The target is a CBS domain-containing protein from Rhodospirillales: MTVVSEVLNRKGHNVASILPSESIRTAARTLTDRRIGALVVCDRRGRLAGILSERDIVRAVAMHGADALDMPVEDLMTRQVKTCRPEDTIKDLMQMMTLRRHRHVPVCNEAGDLAGVISIGDAVKARLDEQAHEVAVLKDLALVR

The starting antibody Fv, numbered sequentially along each chain, is: VH: DVQLQESGPSLVKPSQTLSLTCSVTGDSVSKNSWSWIRKFPGNRLEYMGYVQVNGKTDYNPSLKSRISITRDTSKNQYYLDLNSVTTEDTATYYCANNYGEYWGQGTLVTVSA VL: DIVLTQSPATLSVTPGNSVSLSCRASQSVSNYLHWYQQKSHESPRLLIKFASQSVSGIPSRFSGSGSGTDFTLSINSVETEDFGMYFCQQDYTESVTFGGGTKLEIK

Every structure and binding outcome here comes from prediction, with nothing measured in the lab.

We begin with heavy Q52->Y, in CDR-H2, where the glutamine rests against target G46. The predicted effect is strongly negative. The model cannot place this mutant with confidence, so we have no new contacts to inspect. Plausibly a ring is too bulky so close to the target's backbone. The starting design stays as our reference, the best design so far.

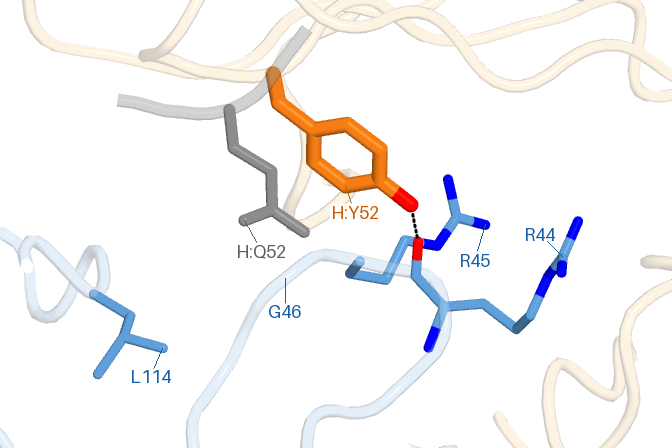
Heavy Q52->Y near target R44, R45, G46 and L114, with the old side chain gray, the new one orange and the target's residues blue. The close-ups each come from a single predicted structure, whose polar contacts are dashed; a bond that most other predictions lack is treated as absent in the text.

Now take heavy N32->P, in CDR-H1. This asparagine only grazes target D113. The mutant scores far below the reference, again without a reliable pose. So little contact is at stake that I suspect the loop itself, since proline restricts the backbone and removes its amide hydrogen.

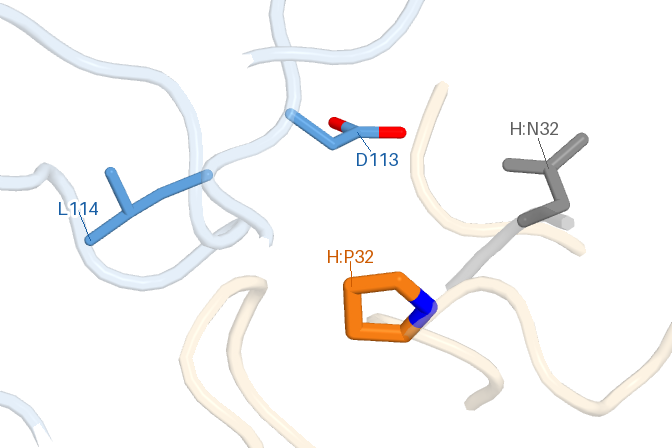
Heavy N32->P, laid onto the reference pose, beside target D113 and L114.

In CDR-H3 we try heavy N98->D. The asparagine lies against target R45, with hydrogen bonds involving the backbone of each. Predicted binding is essentially unchanged. The aspartate keeps its own backbone bond to R45 and gains a salt bridge to target R47, but gives up the packing and the bond to R45's backbone. Perhaps the trade is even. We keep N98.

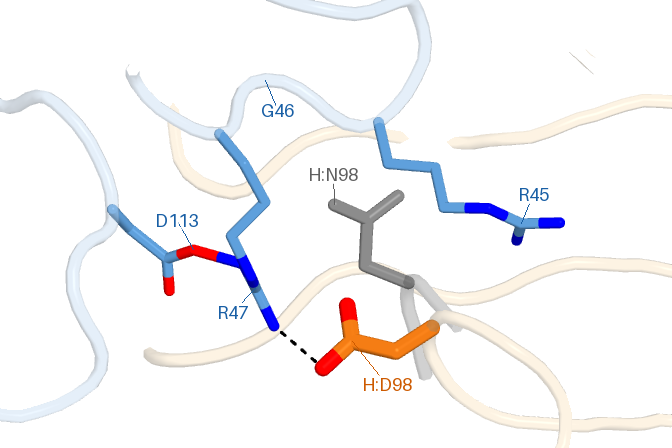
Heavy N98->D with target R45, G46, R47 and D113.

Next is a pair, heavy D58->G in CDR-H2 and light T93->V in CDR-L3. The aspartate forms a salt bridge with target R44, and the threonine's backbone hydrogen-bonds to that same arginine. Together they are predicted to improve binding, and this mutant becomes the reference.

The glycine makes no lasting contact, and the valine only brushes target S21 and R44. Elsewhere, heavy Y50 gains a hydrogen bond to R44, and heavy Y99 switches its hydrogen bond from target D43 to D113. The benefit may lie in that resettling, but we cannot credit either mutation alone.

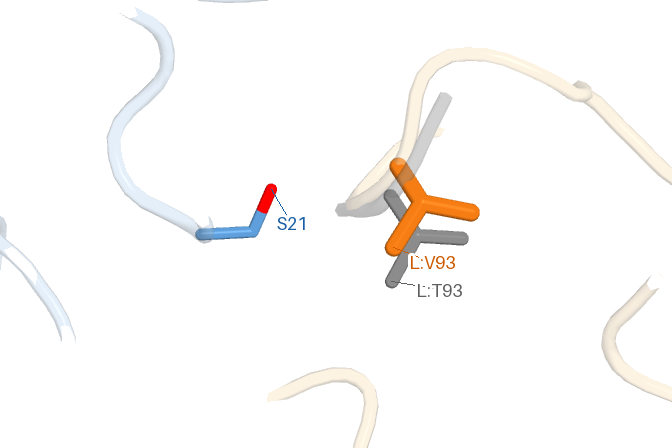
Light T93->V beside target S21.

That brings us to heavy Y99->R, in CDR-H3. The tyrosine lies against target R45, R47 and D113, hydrogen-bonding to D113 and, through its backbone, to R45. The predicted effect is positive, so we carry R99 forward. The arginine keeps the backbone bond, forms a salt bridge with D113 and reaches the backbone of target A111. A long cation seems to suit this acidic spot well enough to offset the like charge of R47 nearby.

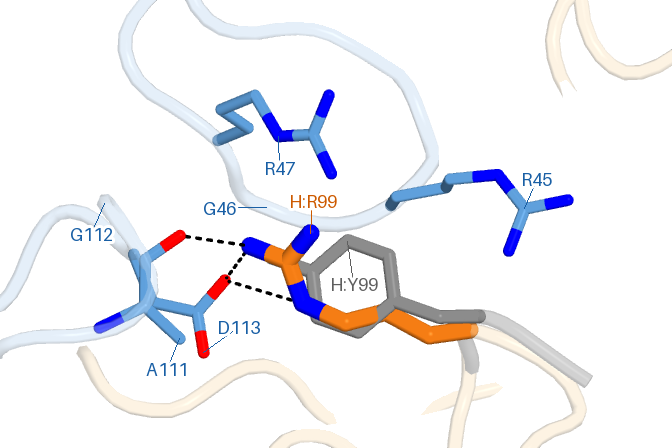
Heavy Y99->R among target R45, G46, R47, A111, G112 and D113.

Back in CDR-H2, consider heavy N54->I, where the asparagine touches target A115. This mutant is predicted to bind better, and it takes over as the reference. The isoleucine packs against target V15, L114 and A115, a nonpolar patch that a hydrocarbon side chain probably covers better than an amide can. Meanwhile, light Y32 picks up a hydrogen bond to target R47.

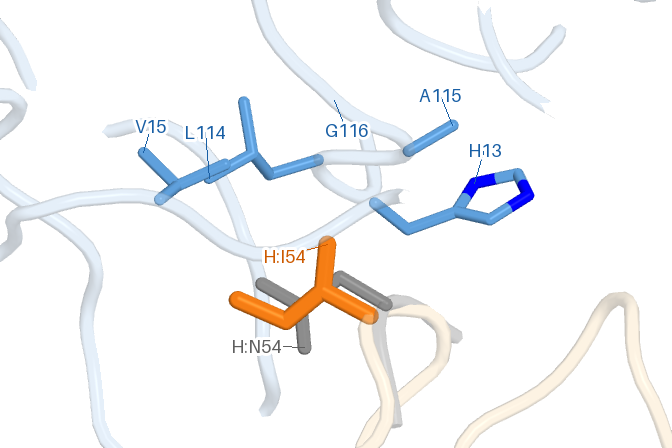
Heavy N54->I with target H13, V15, L114, A115 and G116.

Over in CDR-L3, we combine light Y92->H and light V93->L. The tyrosine sits against target S21 and E74 and hydrogen-bonds to both, while the valine skims target L19, S21 and R44. The pair is predicted to impair binding severely, and no dependable pose emerges. Histidine may be too short to replace the tyrosine at E74, though the larger leucine could also be responsible. We adopt neither.

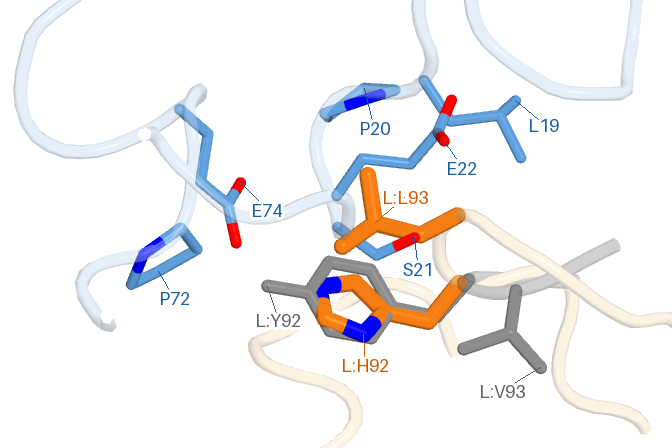
Light Y92->H and V93->L, laid onto the reference pose, near target L19, P20, S21, E22, P72 and E74.

One step along the loop is light E94->D. In the reference, this glutamate has only glancing contact with target L19 and R44. The mutant scores below the reference and is set aside. Yet the aspartate gains a salt bridge, packing and a backbone hydrogen bond with R44. At the same time, heavy Y47 and light V96 lose their hold on that arginine, so the new contacts may merely displace existing ones.

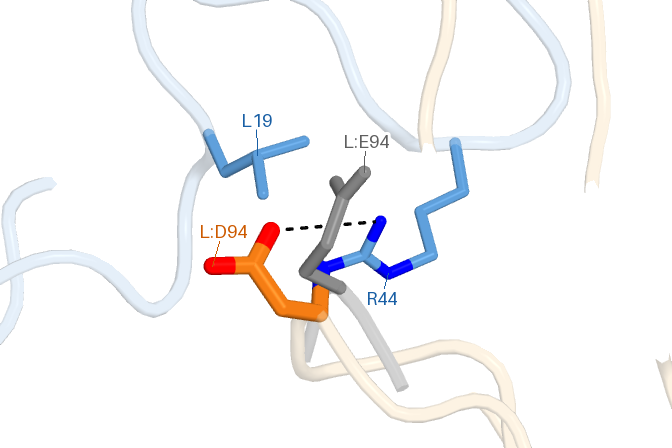
Light E94->D beside target L19 and R44.

Now we make heavy R99->D, light Y32->N and light E94->Y together. R99 holds target D113, A111 and R45. Y32, in CDR-L1, covers target P20 and D43 and bonds to R47, while E94 is hardly engaged. The predicted effect is heavily negative, with no trustworthy pose. An acid facing D113 should be repelled, and asparagine offers less surface than tyrosine, but we cannot apportion the loss.

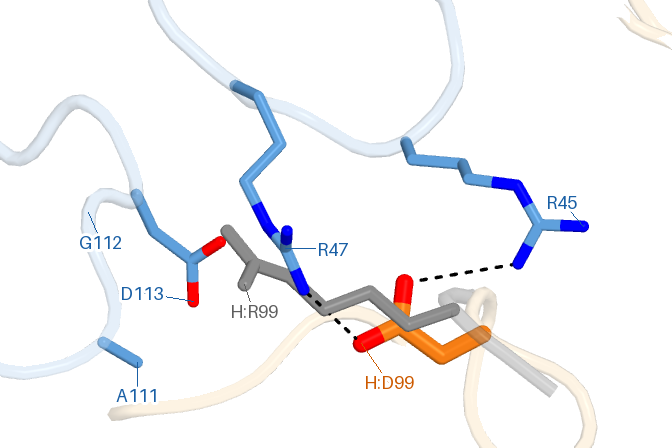
Heavy R99->D with target R45, R47, A111, G112 and D113.

Another mutant combines heavy R99->N, light H34->F and light D91->F. Besides R99's salt bridge to target D113, this involves two partners of target R45: H34 in CDR-L1 hydrogen-bonds to it, and D91 in CDR-L3 pairs with its charge. The result is predicted to bind far worse, and its placement is uncertain. Surrounding an arginine with phenylalanines in place of polar partners is probably costly, as is losing the charge at heavy 99.

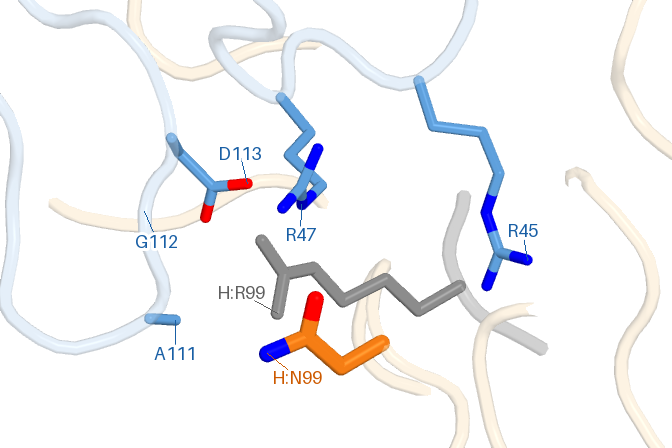
Heavy R99->N near target R45, R47, A111, G112 and D113.

What about heavy R99->Y, light S30->D and light E94->F? R99 still bridges to target D113, S30 in CDR-L1 hydrogen-bonds to target E74, and E94 lightly touches target L19 and R44. This combination falls far below the reference, without a credible pose. It undoes the earlier gain at heavy 99 and puts an acid next to E74, and either could contribute.

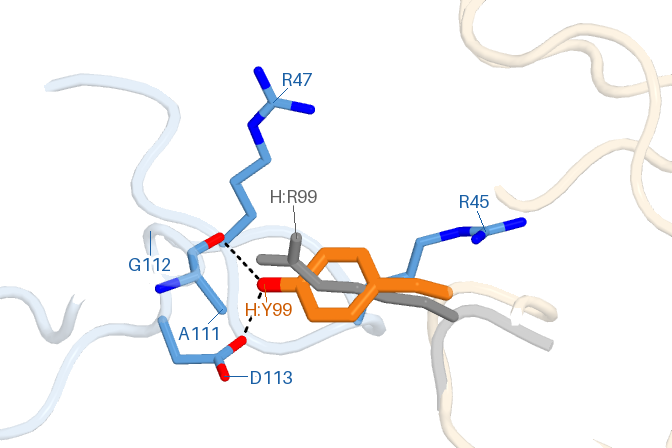
Heavy R99->Y with target R45, R47, A111, G112 and D113.

We turn to heavy Q52->L, heavy R99->K and light E94->Y. Q52 lies on target G46 and now bonds to the backbone of target D43 and R44. R99 and E94 have the contacts we just saw. This set is predicted to impair binding, so the reference stands.

The lysine preserves the salt bridge to target D113 and the bonds to A111 and R45, though not the packing on A111. The leucine makes only faint contact, the tyrosine's backbone bonds to R44, and heavy Y47 lets go of R44. Modest losses may be adding up.

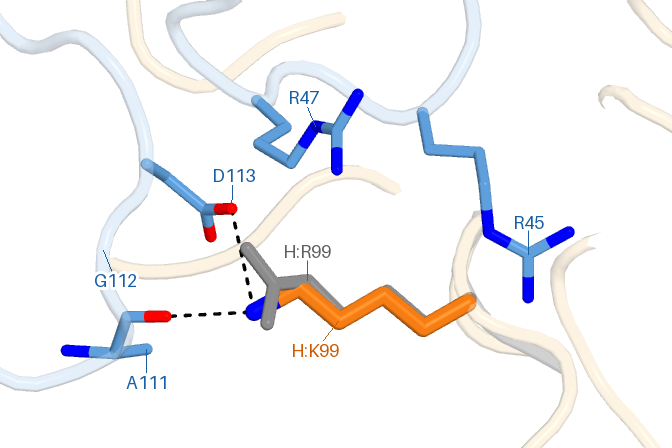
Heavy R99->K among target R45, R47, A111, G112 and D113.

Next come heavy Q52->L, heavy N98->T and light E94->D. The glutamine has its bonds to the target backbone at D43 and R44, the asparagine simply rests on target R45, and the glutamate is marginal. The mutant scores above the reference, and all three mutations go forward.

L52 sits against target G46, T98 adds a hydrogen bond to R45's backbone, and the backbones of light D94 and Y92 both bond to R44. It is tempting to credit the threonine, since the other two mutations appeared in poorer mutants, but it is not tested alone. What we can say is that light E94->D, unfavorable by itself, is acceptable in this company.

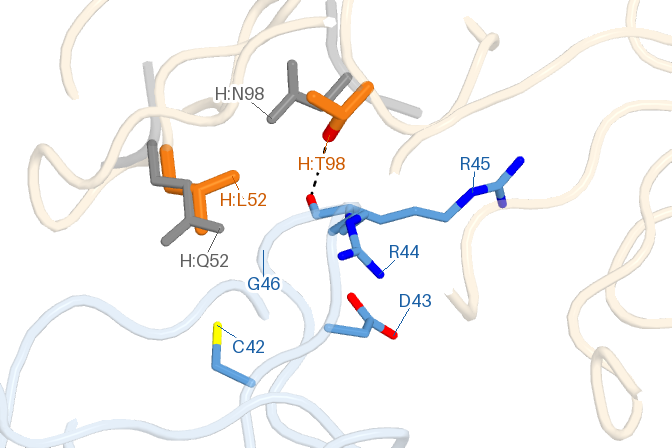
Heavy Q52->L and N98->T along target C42, D43, R44, R45 and G46.

From this new reference we make light D91->N, at the aspartate that forms a salt bridge with target R45. The mutant is predicted to bind worse, and we keep D91. Asparagine still touches R45, but the salt bridge is gone. Because the two side chains are so similar in shape, the charge is probably what matters.

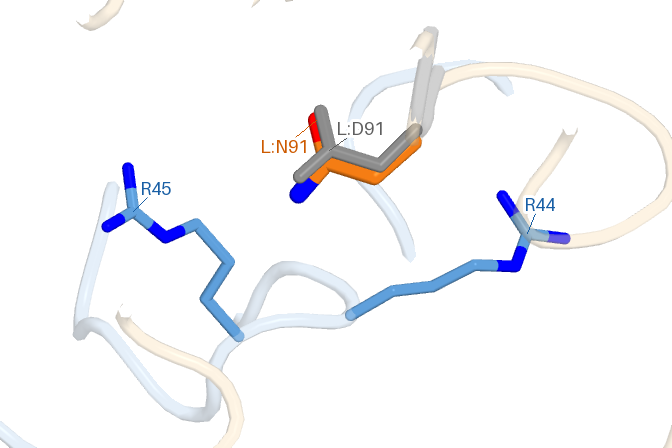
Light D91->N beside target R44 and R45.

Then there is heavy I54->T, where the isoleucine covers target V15, L114 and A115. The predicted effect is negative, and large. Threonine retains only A115, and added contacts around target R44 and R45 do not compensate. Like the original asparagine, it seems too small and polar for this patch, so I54 stays.

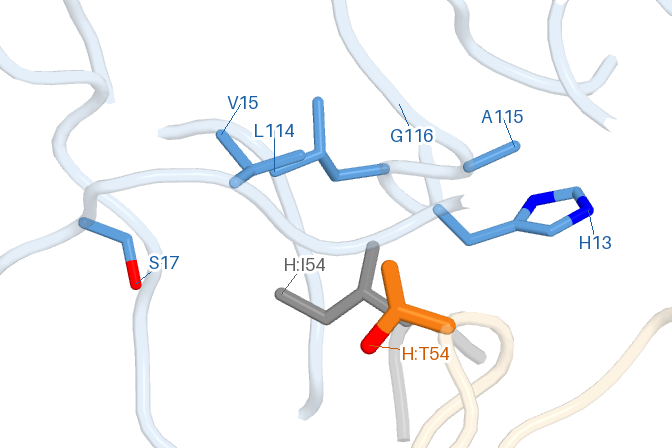
Heavy I54->T with target H13, V15, S17, L114, A115 and G116.

Now pair heavy N32->S with heavy T98->I. N32 is at the fringe of target D113, while T98 lies against target R45 and bonds to its backbone. The mutant scores well below the reference. Serine remains just as peripheral. Isoleucine still packs on R45 and bonds to it through its own backbone, but has no hydroxyl to offer R45's backbone. That may matter, though the light chain gains contacts with R45, and the contacts alone do not explain so large a drop.

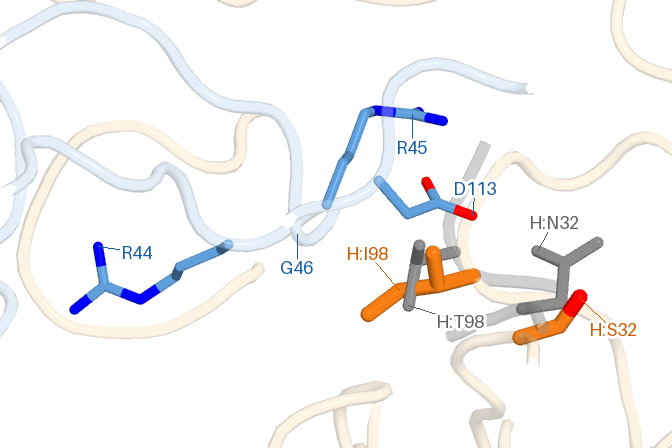
Heavy T98->I and N32->S near target R44, R45, G46 and D113.

Consider heavy T98->N with heavy R99->Y, which restores the starting CDR-H3. T98 holds target R45, and R99 links R45, A111 and D113. The pair is predicted to impair binding sharply, leaving no convincing pose, and the reference is unchanged. These residues supported a pose in the starting design, so the remodelled interface may have come to depend on their replacements.

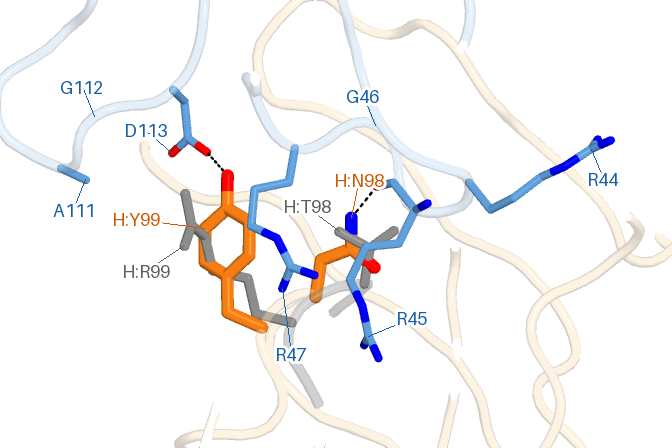
Heavy R99->Y and T98->N with target R44, R45, G46, R47, A111, G112 and D113.

The best design overall therefore carries heavy Q52->L, N54->I, D58->G, N98->T and Y99->R, with light T93->V and E94->D. It has a confidently modelled interface and is predicted to bind far better than the start.

Its sequence is: VH: DVQLQESGPSLVKPSQTLSLTCSVTGDSVSKNSWSWIRKFPGNRLEYMGYVLVIGKTGYNPSLKSRISITRDTSKNQYYLDLNSVTTEDTATYYCANTRGEYWGQGTLVTVSA VL: DIVLTQSPATLSVTPGNSVSLSCRASQSVSNYLHWYQQKSHESPRLLIKFASQSVSGIPSRFSGSGSGTDFTLSINSVETEDFGMYFCQQDYVDSVTFGGGTKLEIK

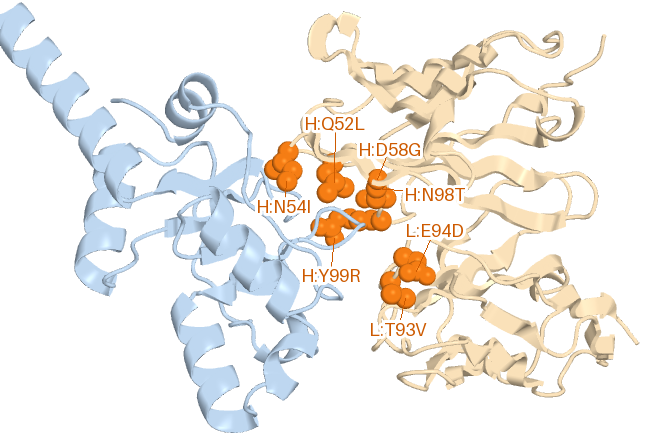
The whole final complex, with the target pale blue, the binder pale orange and the side chains that differ from the start as orange spheres.

So what does this target want? The predictions favor a binder that grips its R44 and R45 loop and reaches the surfaces on either side. The clearest preferences, each supported by a single mutation, are an acid at light 91 for target R45, an arginine at heavy 99 for target D113 and A111, and a sizeable hydrophobic side chain at heavy 54 for target V15, L114 and A115.

With less certainty, they favor a small polar residue at heavy 98, tyrosines at light 32 and 92 around target P20, and a hydrogen-bonding serine at light 30 for target E74. They argue against an aromatic at heavy 52, proline at heavy 32, small polar residues at heavy 54, and acids facing target D113 or E74. Extra salt bridges to target R44 or R47 bring no predicted gain by themselves, so judge each new contact together with those it displaces.